How can a small helical protein hold on to a surface where broad aromatic rings lie beside charged groups? Rings offer area to bury, but a charge that loses its surrounding water needs a polar partner in return. Our target, a bacterial WG repeat-containing protein, poses this problem across a patch of strands and loops. Every structure and every effect on binding described here is predicted by computation, not measured.

Target sequence: MKRMALFLISLSLLGATHVYAQSPKDLGDLMRRGNVYLDADTREVYTGPVFARFGEGVISETGVLENGKKDGRYEYFYLSSRVRMIETYSAGILDGPTETYFKNEQLADKGSYREGEWDGPYEAYWVRGWLAERGDWTLGERCGDWISFGQTIMYPACPN

Starting minibinder: MDLLSEFTKEEIAQGKAAFKFVEKMKGVNLKLPDETLREFLEMRKKGASHAEKEAFFEKLIAKA

Co-folded model of the target and the binder:
């Protein structure tokens, strides 16, 4: 009796790992051509994991380049290695969830981008955890009711 | 020269109220020349993160 099912499972799993099997590259070691990162040796657009460091060698940034552009989740760090910011990119443009944090690990803001603009629910907090702002964005414009710096502000209704 | 000409009266009032709120919350007095208010209003219009806006206020407080 042949063990064909085990081979098929193994082949499927192996196919999924190739894009990100390589060691991460330092963004500072890549070449830039316009808005695209290239491997400095091969001069090909780079696809794969990347990082950056502070001058002290501590990781400042991690993520992935796809066809030389930021893609997916990017994490940025304080010198303490605590998370400072999480962003989501699509083809080099902010698109998707974003969160920022204070050094004490408290949430500072949370929202989403669409095609480089704020879009959807948004909330922000002072460093001690008090609400600073809450409302909705529609492609870079505030809409609906907001709480902002201790005040209620009524903007035009959000489009459906 | 009117540094605030690109903002509506409502935007200007909301920016001033934000400064009053921060003064009350932090227990400080802040100087608010038009240049400083303009900088905050531009950050607000661009949707700068709250961490960036808090850093802006912390710099002002350090000078106060």
């Amino acid at each position: 009796m042949k063990r064909m099912a085990l081979f098929l499972i193994s082949l499927s799993l192996l196919g999924a790992t190739h894009v990100y099997a390589q060691s991460p590259k330092d963004l500072g070691d890549l070449m830039r051509r316009g808005n695209v990162y290239l491997d400095a040796d091969t001069r090909e657009v780079y696809t794969g994991p990347v990082f950056a460091r502070f001058g002290e060698g501590v990781i400042s940034e991690t993520g992935v380049l796809e066809n030389g552009k930021k893609d997916g989740r990017y994490e940025y760090f304080y010198l303490s290695s605590r998370v400072r910011m999480i962003e989501t990119y699509s083809a080099g443009i902010l698109d998707g969830p974003t969160e920022t944090y204070f050094k004490n690990e408290q949430l500072a803001d949370k929202g989403s981008y669409r095609e480089g603009e704020w879009d959807g629910p948004y909330e922000a907090y002072w460093v001690r955890g008090w609400l600073a702002e809450r409302g909705d964005w529609t492609l870079g414009e505030r809409c609906g009711d907001w709480i902002s710096f201790g005040q209620t502000i009524m903007y035009p209704a959000c489009p459906n | 020269m009117d540094l605030l000409s690109e903002f509506t009266k409502e935007e200007i009032a909301q920016g001033k109220a934000a400064f009053k709120f921060v003064e009350k919350m932090k227990g400080v007095n802040l100087k608010l020349p038009d240049e400083t208010l303009r900088e905050f209003l531009e950050m607000r219009k661009k949707g700068a993160s709250h961490a960036e806006k808090e850093a802006f206020f912390e710099k002002l407080i350090a000078k106060a």

The binder has 64 residues and meets the target with three helices and a loop. All residues named with numbers of 100 or above belong to the target. Each step makes a replacement in the current lead, the best design so far, and is judged against it.

We begin with F21V in helix 1, where the binder's phenylalanine lies against target residues W126, F149 and G150. The variant ranks lower, and no reliable bound arrangement emerges. Valine is hydrophobic too, but it is probably too short to span the surface that a ring covers.

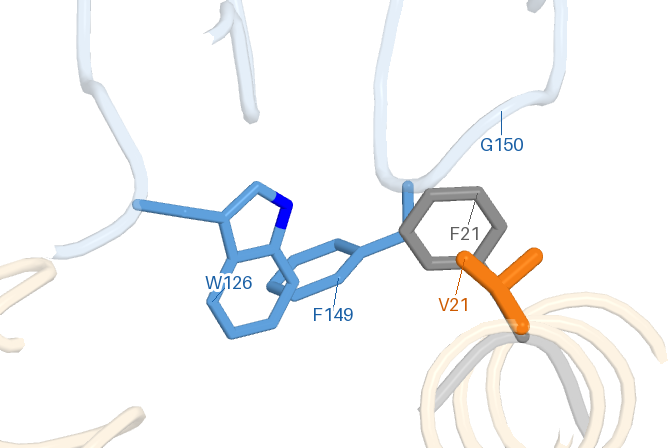
F21V beside W126, F149 and G150, with the old side chain gray, the new one orange and target residues blue. In every panel, a dashed line is a polar contact in that particular model; the description keeps to bonds found in a majority of the models.

A18Q lies about a turn earlier on the same helix, where alanine touches the target's F149. The result is a predicted loss, with the binder's placement left uncertain. A methyl group can sit close against an aromatic ring, whereas glutamine may crowd the spot and bring a polar amide into nonpolar surroundings.

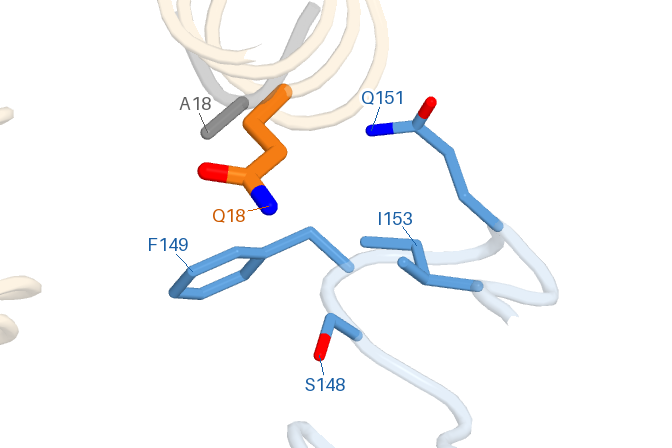
A18Q with target residues S148, F149, Q151 and I153.

G47V alters the loop between helices 2 and 3, where glycine makes a backbone hydrogen bond with the target's W118. This design comes out behind in the prediction and yields no dependable model of the complex. Glycine permits backbone angles that strain a branched residue, so valine may distort the turn that presents this bond.

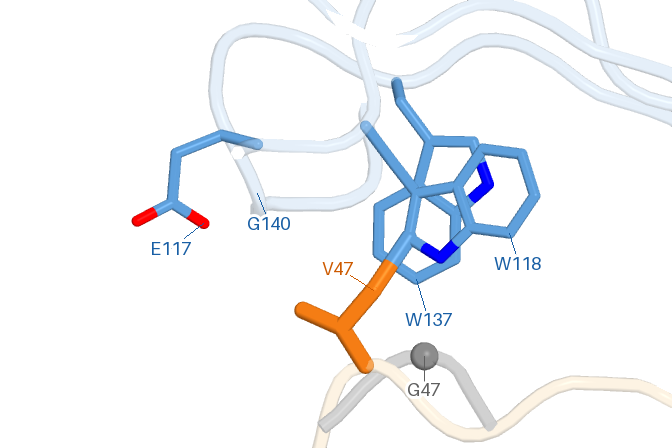
G47V near target residues E117, W118, W137 and G140.

In helix 3, F57M replaces another ring that rests on the target's F149. The modelled interaction gets weaker, and methionine's contacts cannot be assigned with confidence. Its flexible chain is plausibly a poorer partner for F149 than a flat, rigid ring.

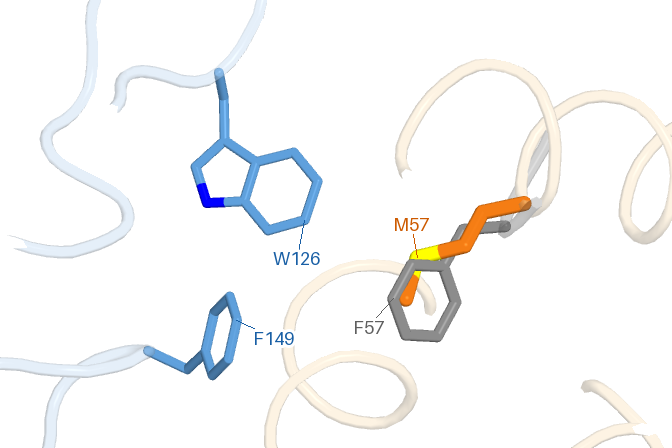
F57M alongside the target's W126 and F149.

The next step is R44K in helix 2. The arginine forms a salt bridge with the target's E133 and hydrogen bonds with S148 and Y155. It also lies against the like-charged R142, sharing a backbone hydrogen bond with it. Lysine brings a large predicted loss, leaving no trustworthy docked structure. Positive charge alone seems insufficient: arginine reaches farther and donates hydrogen bonds across a broad, planar group.

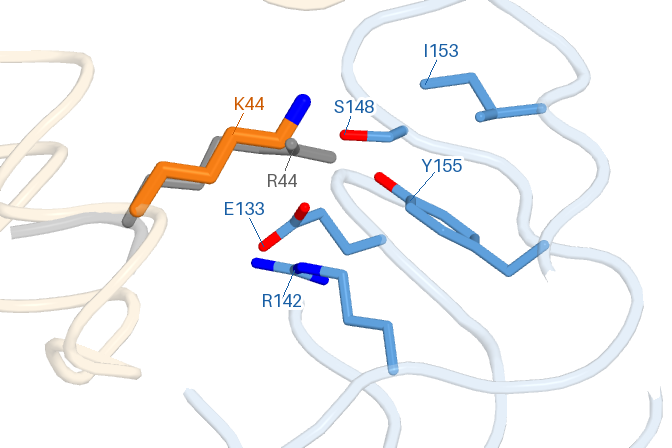
R44K among target residues E133, R142, S148, I153 and Y155.

E54P changes a helix 3 glutamate that leans on the target's F102 and W126. The replacement is predicted to destabilize the complex, whose geometry becomes unclear. Proline has no backbone amide hydrogen and little reach, so it may both bend the helix and fall short of the two rings.

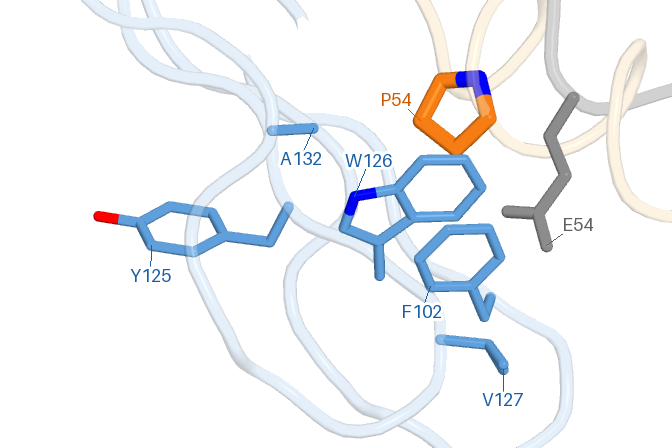
E54P with the target's F102, Y125, W126, V127 and A132.

Back in helix 1, M25A replaces a methionine in contact with the target's W126. It ranks lower than the current lead, which is still the starting design. No clear binding mode is found, but a methyl group presumably cannot cover the tryptophan as a long, polarizable side chain does.

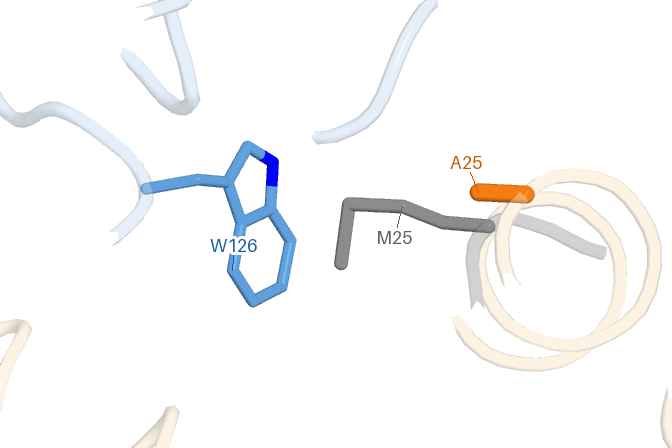
M25A next to the target's W126.

E54D revisits the glutamate beside target residues F102 and W126, keeping its charge and removing one methylene. The variant comes out far behind in the prediction, without a settled position on the target. Aspartate probably offers the rings less surface to lie against, and it is also a poorer helix former.

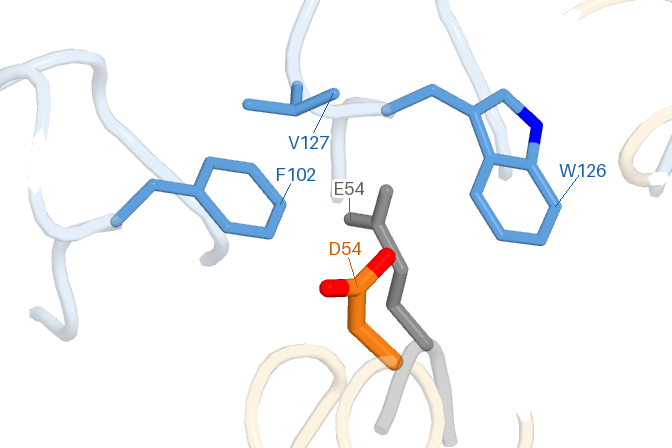
E54D near target residues F102, W126 and V127.

With F40N, an amide takes the place of the helix 2 ring that meets the target's F149. The modelled interaction gets much weaker, and the new contacts are too uncertain to read. Losing a large ring likely leaves a gap in the binder's wall around F149.

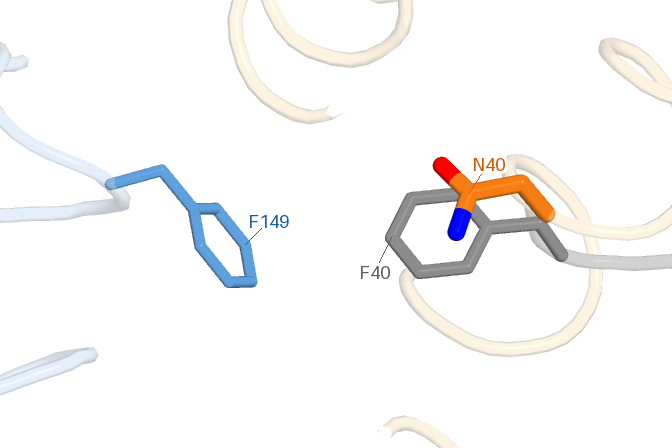
F40N beside the target's F149.

Q14E turns an amide into an acid where helix 1 touches the target's I153. This step ranks far lower and gives no convincing bound structure. Since the two side chains have nearly the same shape, charge is the likely cause: a carboxylate is costly to strip of water, and isoleucine offers it no compensation.

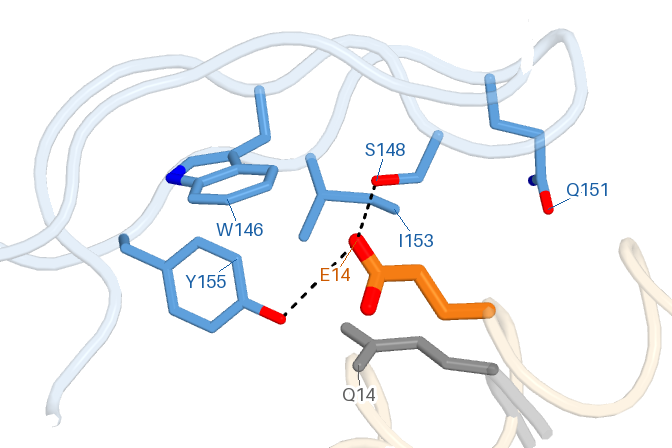
Q14E with target residues W146, S148, Q151, I153 and Y155.

H50F exchanges one ring for another in helix 3. The histidine sits among the target's A124, W126, A132 and F149 and makes a backbone hydrogen bond with D109. The predicted gain is large, and this variant becomes the current lead.

Phenylalanine keeps those contacts and adds packing against F102, D109, Y125 and E133. A larger, nonpolar ring probably fills this mostly hydrophobic hollow better, with no ring nitrogens to bury. Meanwhile, the binder's R44 gives up its salt bridge to E133 and its hydrogen bond to S148, which suggests that neither is essential.

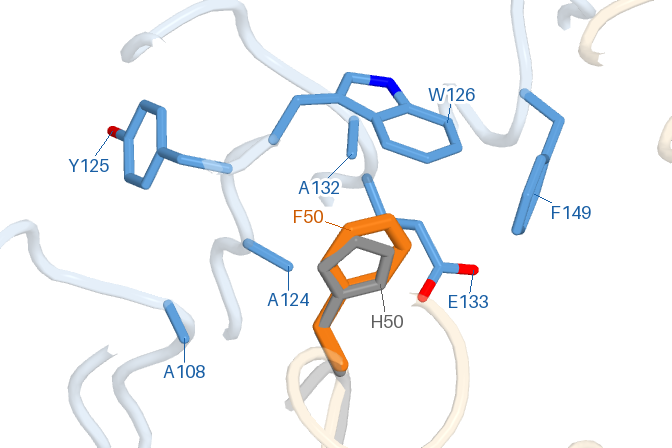
H50F among the target's A108, A124, Y125, W126, A132, E133 and F149.

With H50F carried forward, R44G removes the arginine side chain. In the current lead this residue hydrogen bonds to the target's Y155 and has a backbone hydrogen bond with the nearby, positively charged R142. Glycine is predicted to destabilize the complex greatly, and the binder can no longer be placed reliably. The missing bond to Y155 and a floppier helix 2 may both contribute.

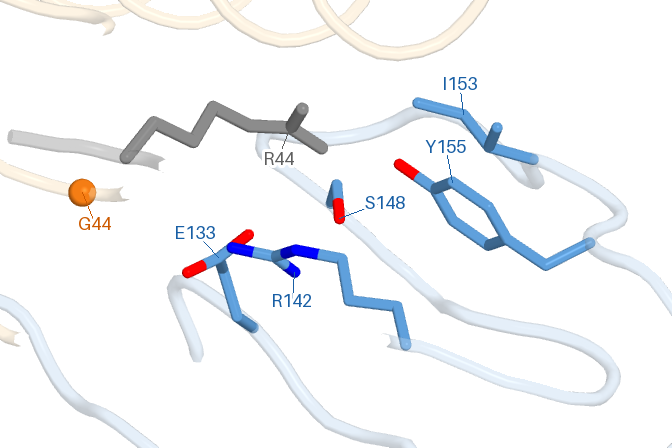
R44G with target residues E133, R142, S148, I153 and Y155.

F21P returns to the ring lying across the target's W126, F149 and G150. A large predicted loss follows, with no well-defined complex. Like valine, proline lacks the broad aromatic face, and it probably disrupts helix 1 as well.

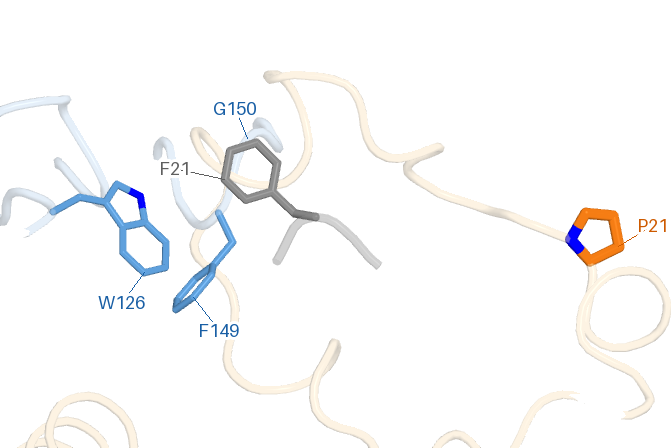
F21P laid onto the earlier design's pose, with the target's W126, F149 and G150.

F40I puts a branched aliphatic side chain where phenylalanine contacts the target's F149. The design ranks far lower. Isoleucine makes no lasting contact with the target, and the binder's F57 also loses touch with F149. Elsewhere, M25 reaches the target's W130 and R44 regains its bonds to E133 and S148, evidently without making up the difference. Taken with F40N, this suggests that the position needs the ring's size and shape, perhaps partly to hold F57 in place.

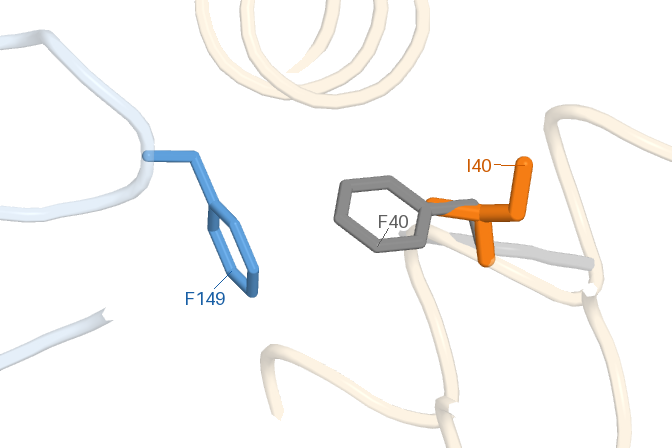
F40I next to the target's F149.

E54H places an imidazole where glutamate meets the target's F102 and W126. It comes out ahead in the prediction and joins H50F in the current lead. Histidine touches the same two residues. Nearby, the binder's A51 gains contact with T100 and a backbone hydrogen bond with D109, while F50 gains a backbone hydrogen bond with Y122 and stops packing against D109. A flat, mostly neutral ring plausibly suits aromatic neighbours better than a carboxylate does, while supplying the reach that aspartate and proline lack. Some benefit may also come from helix 3 settling differently.

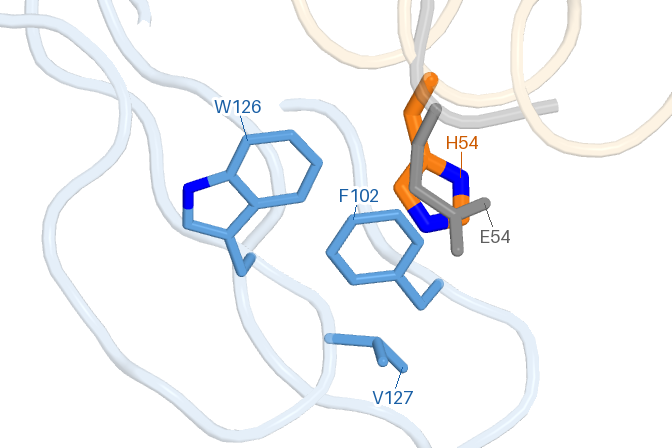
E54H beside target residues F102, W126 and V127.

F21Y adds a hydroxyl to the ring facing the target's W126, F149 and G150. The modelled interaction is essentially unchanged, so the current lead keeps phenylalanine. Tyrosine meets the same partners, suggesting that the ring does the work and the hydroxyl is merely tolerated.

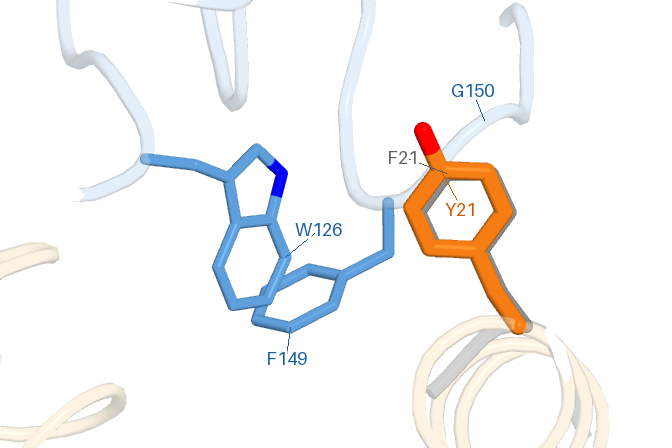
F21Y with the target's W126, F149 and G150.

The best design overall is H50F/E54H, which ranks far higher than the start and has a confidently predicted interface.

Final sequence: MDLLSEFTKEEIAQGKAAFKFVEKMKGVNLKLPDETLREFLEMRKKGASFAEKHAFFEKLIAKA

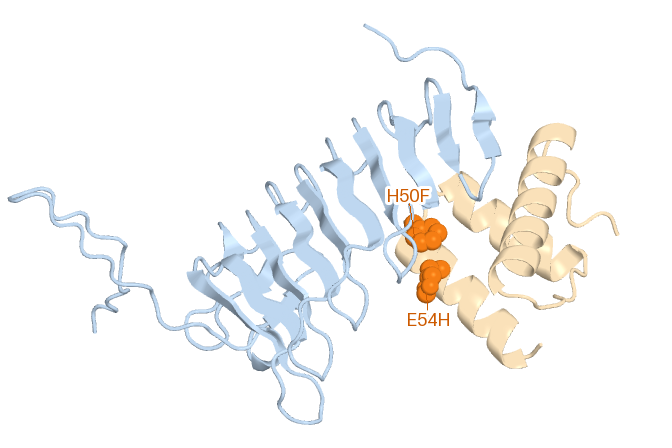
The whole final complex, with the target pale blue, the binder pale orange and the H50F/E54H side chains as orange spheres.

What the predictions favor against this target is a set of rings gathered around its F149, W126 and F102. Binder position 50 prefers phenylalanine to histidine in the hollow by A124 and A132, and position 54 does best with histidine among the residues tried. Position 21 accepts phenylalanine or tyrosine, while 40 and 57 favor phenylalanine against F149. Around these rings, the models favor a small alanine at 18 and a long methionine at 25.

Beyond the aromatic cluster, they favor neutral glutamine at 14 beside the target's I153, arginine at 44 reaching Y155, and glycine at 47 in the loop by W118. They argue against trading interface rings for nonaromatic side chains, placing acids at 14 or 54, and putting proline in the contact helices. Even replacements that preserve charge, such as R44K and E54D, can carry a large predicted cost when they change a side chain's reach or shape.